The target was a nucleotide pyrophosphohydrolase from Cyanobacteriota.

Target sequence: MTAIGIKPSTFLPQGLRLERTNNLTLFKFTNELGERMQTLLDKKKDDQLTPDETLELEAIGELDDIFSYINAVIMAEAANAHS

Starting minibinder sequence: SIEEAVFILKELQFLLALGVMSADEAEEIVDEFESGEYAEEMEEVKKEDPILARLYLRYVRNLRIYFAEARRARRRR

Folding the sequences together gives this model.
């Protein structure tokens, strides 16, 4: 357990959107969280991240990975179901 | 750049979900990313930008999981 980390779950109440696409329900960022992530990535490119912003970007990135993984599982289940 | 690669990998997952791109087509693209110019760039990025490196590696891993499952589904037939 890190003493100063930001948990990815912090962003769930305002960062999760469910999108229906091709009879699938996928996990996506809200526009607000997506824009925040892009802002942090742009600041990182310019070497402008503060330490707190680095922790924030790390937590958002982990949430993004979780969504990507869940979506991969959803897609794999759909591929099996069509048979 | 690795930033561009991450964007492309995110788009590949969405194109697969829409049914626009096949698993075989997406796998070829990922194979080229891992064997090509990005492979050398990743060694530097792992040291200098670990956040970006993690995003890239995690998207590759997640796509590879899907490729393996799609292949297994075909073999059960």
């Amino acid at each position: 357990m890190t003493a100063i980390g930001i948990k990815p779950s912090t962003f769930l109440p305002q960062g999760l959107r469910l999108e229906r696409t091709n009879n699938l329900t996928l996990f996506k960022f809200t526009n607000e969280l997506g824009e925040r992530m892009q802002t942090l990535l742009d600041k990182k490119k310019d070497d402008q991240l503060t330490p707190d912003e680095t922790l924030e970007l790390e937590a958002i990135g982990e949430l993004d990975d979780i969504f990507s993984y869940i979506n991969a599982v959803i897609m794999a289940e759909a591929a099996n179901a069509h048979s | 750049s690795i930033e561009e690669a991450v964007f492309i990998l995110k788009e590949l997952q969405f194109l697969l979900a829409l049914g626009v791109m096949s698993a075989d087509e997406a796998e070829e693209i990922v194979d080229e990313f891992e064997s090509g110019e990005y492979a050398e760039e990743m060694e530097e990025v792992k040291k200098e930008d670990p956040i970006l490196a993690r995003l890239y590696l995690r998207y590759v891993r997640n796509l590879r999981i899907y490729f393996a499952e799609a292949r297994r589904a075909r073999r059960r037939r």

All structures here were computed rather than measured, so every effect on binding is a prediction.

R58N was predicted to be highly beneficial for binding relative to the starting design. In binder helix 4, Arg58 had formed salt bridges with target Glu62 and Asp65. Asn58 still packed against Asp65 but gave up those bridges, and the one from binder Lys10 to target Asp64 also disappeared. Lost contacts alone did not explain the gain, although a short, neutral side chain may have fitted the space better. This variant became the baseline.

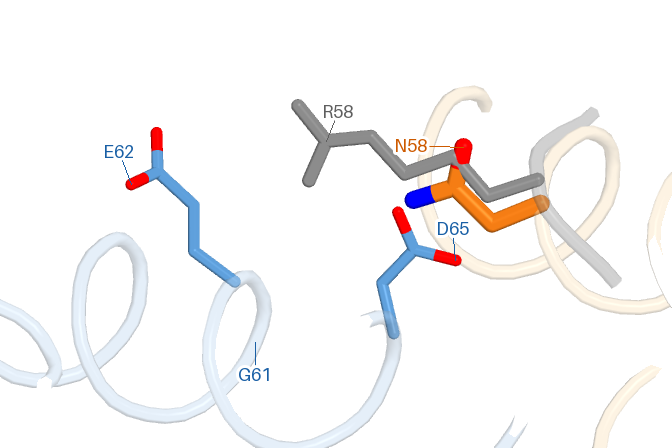
R58N beside target Gly61, Glu62 and Asp65, with the old side chain in gray, the new one in orange and target residues in blue. The close-ups each come from a single predicted structure, whose polar contacts are dashed; the text follows the consensus of the predictions, so the two can differ.

The substitution I51E was made, and the predicted outcome for binding was a steep decline. Binder Ile51, in helix 4, had rested against target Lys44, Leu57 and Glu58, whereas the glutamate variant could not be placed reliably on the target. A carboxylate probably made a poor partner for the leucine and the nonpolar stems of its neighbors. Ile51 was kept.

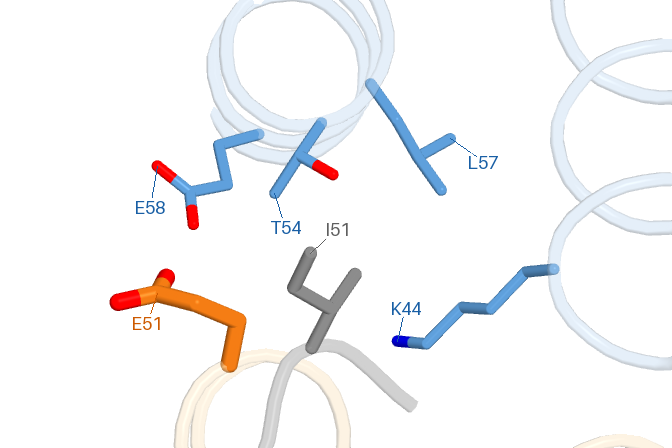
I51E with target Lys44, Thr54, Leu57 and Glu58.

For R61Y, predicted binding was down from the baseline. Arg61 in binder helix 4 had made a salt bridge with target Asp65, and Tyr61 found no lasting contact to replace it. A neutral ring could not supply that charge pairing, which likely accounted for the loss. The baseline was unchanged.

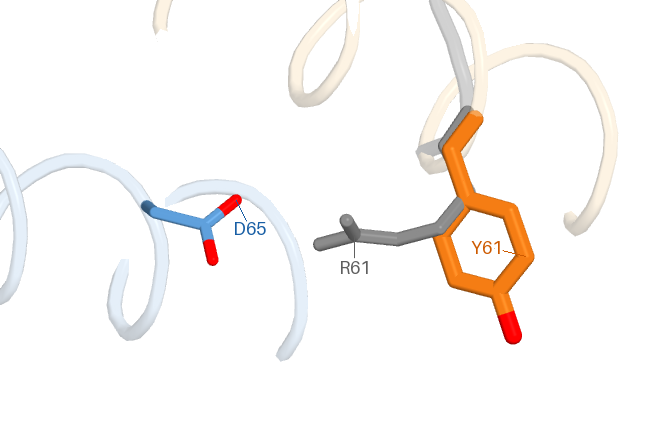
R61Y beside target Asp65.

With N62L in place, the binder was expected to hold the target far more loosely. Binder Asn62, in helix 4, had hydrogen-bonded to target Asp65 and Ser68 while packing against Ser68 and Tyr69. The variant had no dependable bound arrangement. Leucine is close to asparagine in size but its side chain cannot form hydrogen bonds, which suggested that the amide mattered. The substitution was dropped.

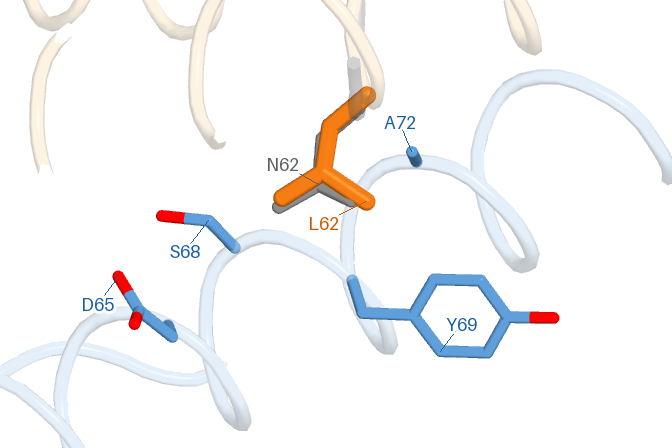
N62L with target Asp65, Ser68, Tyr69 and Ala72.

When N58K was modeled, it came out far behind the baseline. Binder Asn58 had lain against target Asp65, and with lysine there the position of the binder became uncertain. Both lysine and arginine had now fared much worse than asparagine, so a long, positive side chain seemed unsuitable here despite the acidic target residues nearby. Asn58 stayed.

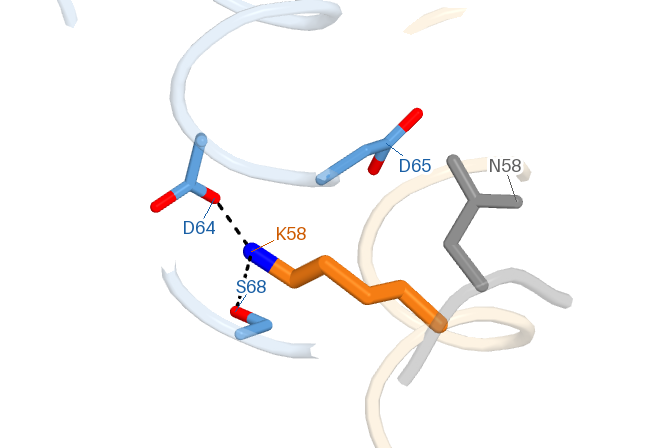
N58K near target Asp64, Asp65 and Ser68.

N62E was predicted to be strongly detrimental to binding. The hydrogen bonds from binder Asn62 to target Asp65 and Ser68 gave way to a complex too uncertain to interpret. Glutamate is longer, lacks the amide's hydrogen-bond donor and would bring negative charge toward Asp65, and any of these could have hurt. It was not retained.

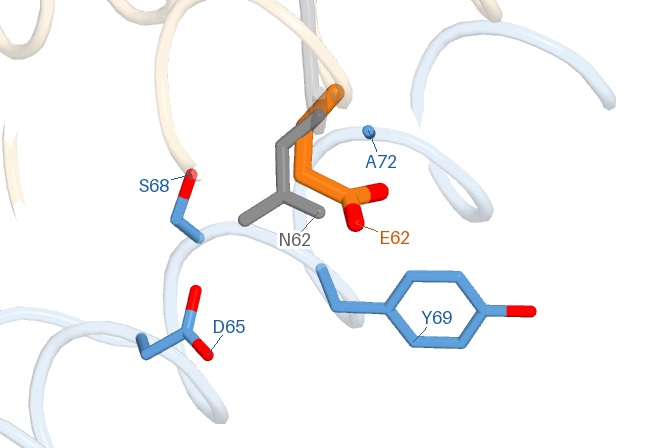
N62E with target Asp65, Ser68, Tyr69 and Ala72.

The binder received L16I, and the computed outcome for binding was an improvement. In helix 1, both Leu16 and Ile16 packed against target Met75, so the visible differences lay elsewhere. Binder Gln13 exchanged a hydrogen bond to the side chain of target Ser68 for hydrogen bonding and packing with Asn71, and binder Phe14 came against target Leu26. Isoleucine branches closer to the backbone and may have shifted how the helix sat on the target. The baseline became L16I/R58N.

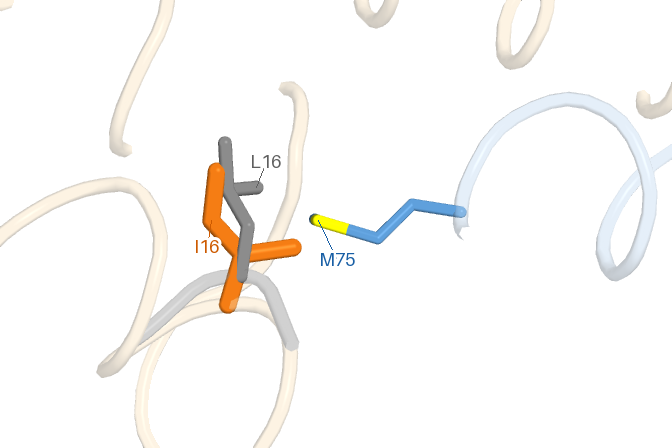
L16I beside target Met75.

The prediction for N62R was that binding went sharply down. No trustworthy complex emerged to show anything replacing the contacts of binder Asn62 with target Asp65, Ser68 and Tyr69. A charge complementary to Asp65 was apparently not enough, and all the replacements pointed to a need for a compact hydrogen-bonding group. Asn62 remained.

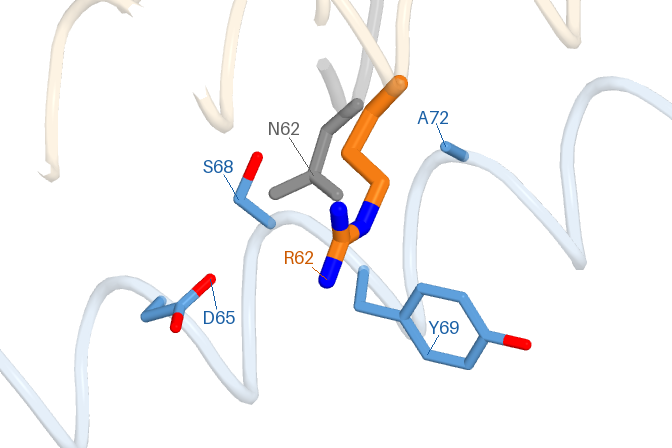
N62R with target Asp65, Ser68, Tyr69 and Ala72.

Once Y59H was introduced, the binder was predicted to bind more tightly. Tyr59 in binder helix 4 had hydrogen-bonded to target Asp64 and packed against Asp64 and Ser68, while His59 kept only the hydrogen bond. Binder Leu55 gained packing with target Gly61, binder Gln13 lost its packing with target Asn71, and binder Glu3 came near the like-charged target Asp42. The smaller ring may have let the helix settle while preserving the polar link. The baseline became L16I/R58N/Y59H.

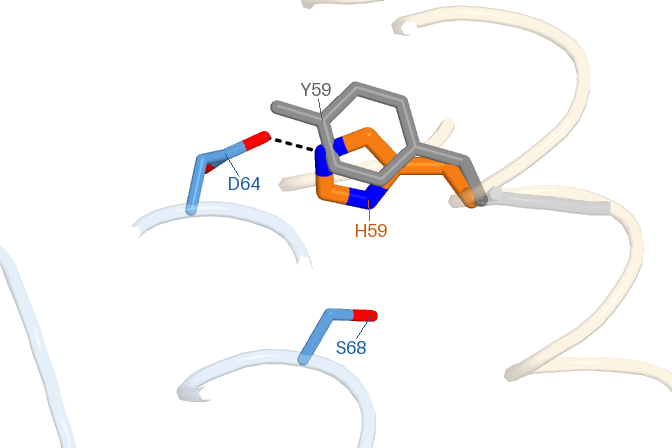
Y59H with target Asp64 and Ser68.

Y66W finished far behind the baseline in predicted binding. Like Tyr66 before it, Trp66 in binder helix 4 lay against target Met75 and Ala76. Binder Gln13 regained packing with target Asn71, but binder Ile51 and Ala73 lost theirs with target Lys44 and Asn80, respectively. These losses fell toward opposite ends of the helix, suggesting that the larger ring disturbed its seating. Tyr66 was kept.

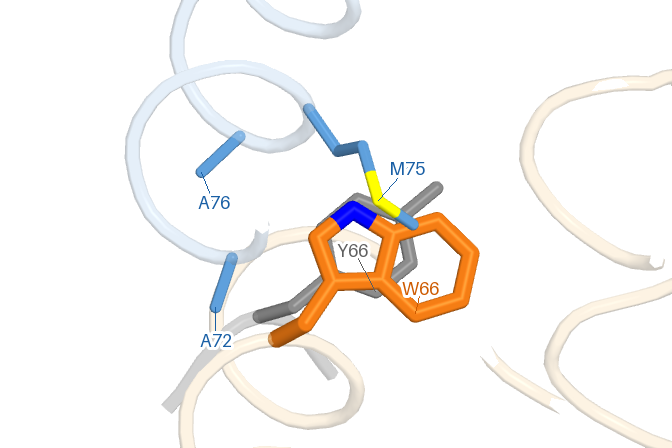
Y66W with target Ala72, Met75 and Ala76.

Relative to the baseline, D49K was expected to be detrimental to binding. Asp49, in a binder loop, had packed against target Lys44 and formed a salt bridge with it, while Lys49 made no persistent contact. Binder Ile51 also lost touch with Lys44, and binder Glu3 parted from target Asp42 and Lys45. New packing by binder Gln13, Leu52 and Leu55 apparently did not compensate for turning an attractive charge pair into a repulsive one. The substitution was discarded.

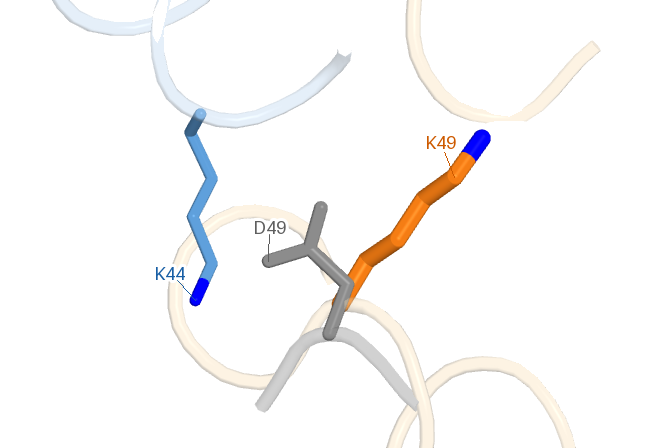
D49K beside target Lys44.

The substitution L18Y left predicted binding essentially unchanged. Leu18 in binder helix 1 had packed against target Thr21 and made a backbone hydrogen bond to Asn22. Tyr18 kept these and added packing and a hydrogen bond with target Glu19, while binder Glu3 gained a hydrogen bond to target Gln38. The new polar contacts may only have repaid the cost of displacing water. Leu18 stayed in the baseline.

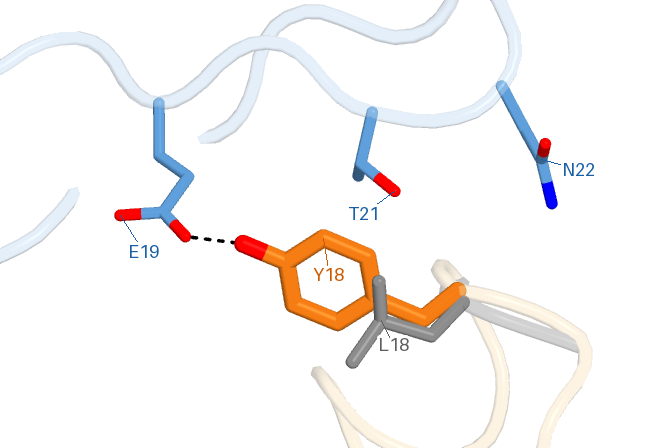
L18Y with target Glu19, Thr21 and Asn22.

For E3F, computed binding was about flat. Glu3 in binder helix 1 had formed a salt bridge with target Lys45 but also sat near the negative Asp42. Phe3 instead packed against target Leu41 and Lys45. Giving up an attraction and a repulsion for some nonpolar contact was plausibly an even trade, and the variant was not carried forward.

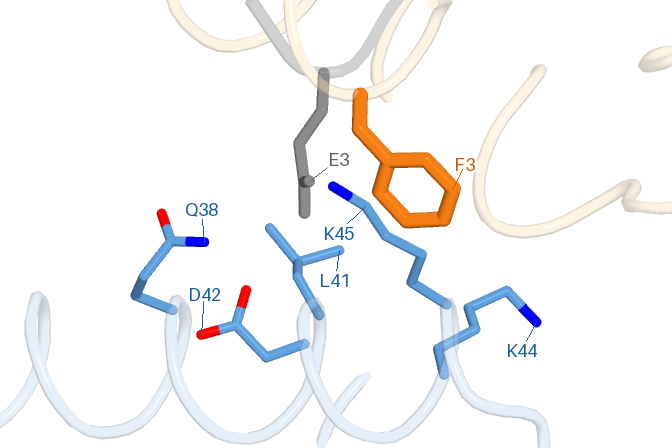
E3F with target Gln38, Leu41, Asp42, Lys44 and Lys45.

With R76M in place, the binder was expected to bind much as before. Arg76, at the end of binder helix 4, had hydrogen-bonded to target Asn80, whereas Met76 did not consistently reach the target. That peripheral bond therefore seemed to contribute little. The baseline kept Arg76.

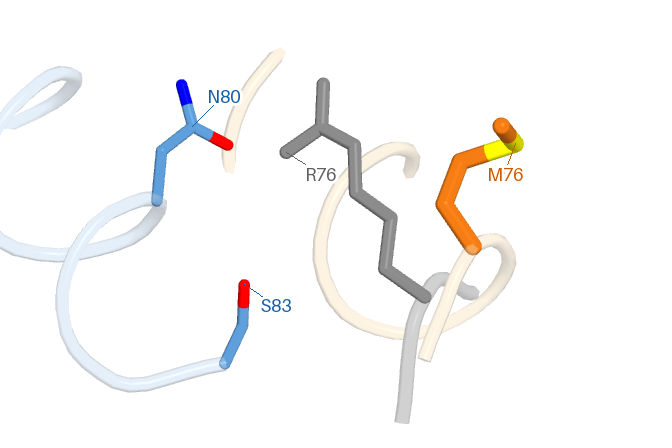
R76M near target Asn80 and Ser83.

When N62L was modeled again, now on L16I/R58N/Y59H, it came out far behind the baseline. Leucine removed the binder amide that had bonded to target Asp65 and Ser68, and once more no reliable complex resulted. The substitutions at binder positions 16 and 59 had apparently not eased the dependence on Asn62, which was retained.

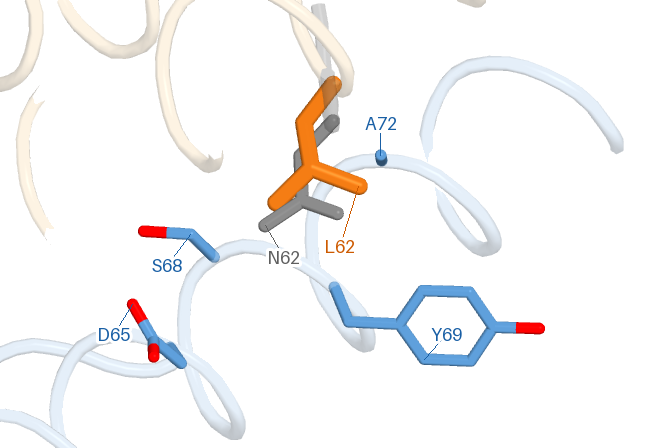
N62L with target Asp65, Ser68, Tyr69 and Ala72.

I51R was predicted to be highly detrimental to binding. Where binder Ile51 had packed against target Lys44, Leu57 and Glu58, Arg51 engaged only Glu58, through packing and a salt bridge. Binder Lys10, Asn58 and Arg76 picked up contacts, but binder Tyr66 lost target Ala76 and binder Glu3 left target Asp42 and Lys45. Since both charges had done badly at position 51, hydrophobic packing against Leu57 looked more valuable than an ion pair. Ile51 remained.

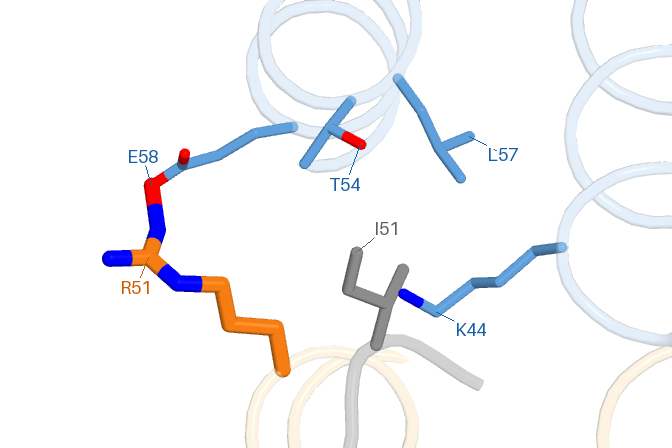
I51R with target Lys44, Thr54, Leu57 and Glu58.

The binder received G19N, and the predicted outcome was no appreciable change in binding. Gly19, in a binder loop, had only grazed target Asn22, and Asn19 did the same. Binder Gln13 recovered a hydrogen bond to target Ser68 without evident benefit. Position 19 probably lay too near the edge of the interface for this swap to matter, and the baseline stood.

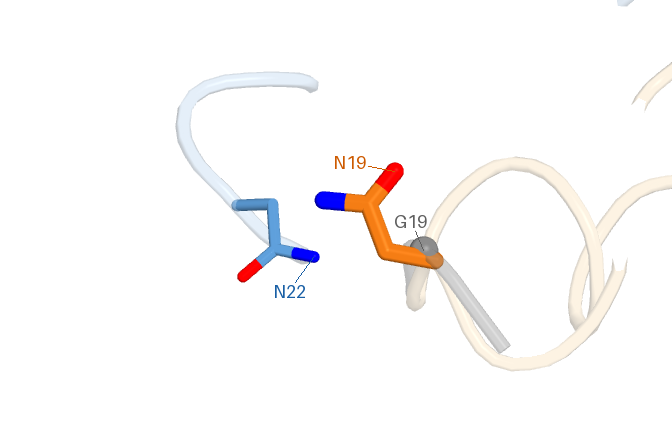
G19N beside target Asn22.

The prediction for A17Y was that binding went down. Ala17 in binder helix 1 had packed against target Thr21 and made a backbone hydrogen bond to Asn22. Tyr17 kept these, added packing with target Glu19, Leu24, Leu26 and Met75, and hydrogen-bonded to the Thr21 side chain and the backbone of Glu19, Thr21 and Leu24. However, binder Gln13 and Leu18 lost their hydrogen bonds to target Asn71 and Asn22, and binder Phe14 came off target Leu26. The bulky ring seemed to gain its contacts at its neighbors' expense, and Ala17 was kept.

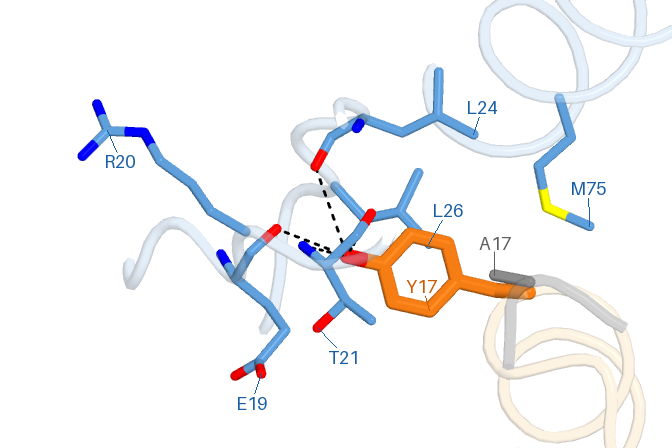
A17Y with target Glu19, Arg20, Thr21, Leu24, Leu26 and Met75.

The best design overall was L16I/R58N/Y59H, which had a confidently modeled interface and was predicted to bind far better than the starting design.

Final sequence: SIEEAVFILKELQFLIALGVMSADEAEEIVDEFESGEYAEEMEEVKKEDPILARLYLNHVRNLRIYFAEARRARRRR

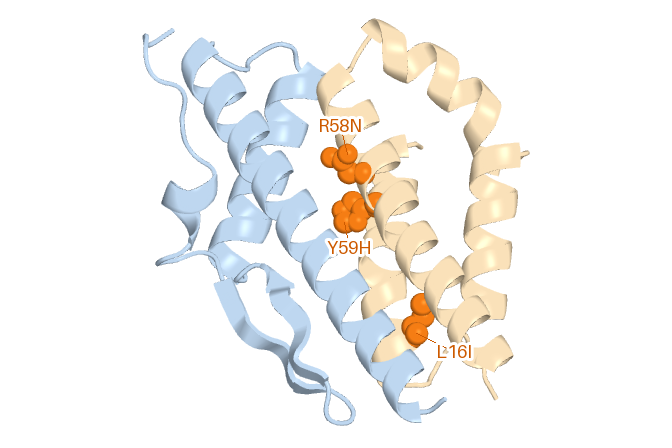
The whole final complex, with the target in pale blue, the binder in pale orange and the side chains that differ from the start as orange spheres.

The predictions favored a binder whose helix 4 met target Asp64, Asp65 and Ser68 with compact polar side chains: asparagine at 62 rather than leucine, glutamate or arginine, asparagine at 58 rather than arginine or lysine, and histidine at 59 rather than tyrosine. On either side, they favored hydrophobic Ile51 against target Leu57, and Tyr66 rather than the larger tryptophan against target Met75 and Ala76. Charge pairing appeared useful at particular sites, namely binder Arg61 with target Asp65 and binder Asp49 with target Lys44.

On binder helix 1, the predictions preferred isoleucine at 16 against target Met75 and a small residue at 17. Binder positions 3, 18, 19 and 76 tolerated the substitution tried at each. The changes they disfavored were replacing Asn62, putting a charge at 51 or a long positive side chain at 58, breaking the salt bridges at 49 and 61, and adding bulk at 17 or 66, even where the new side chain offered extra contacts.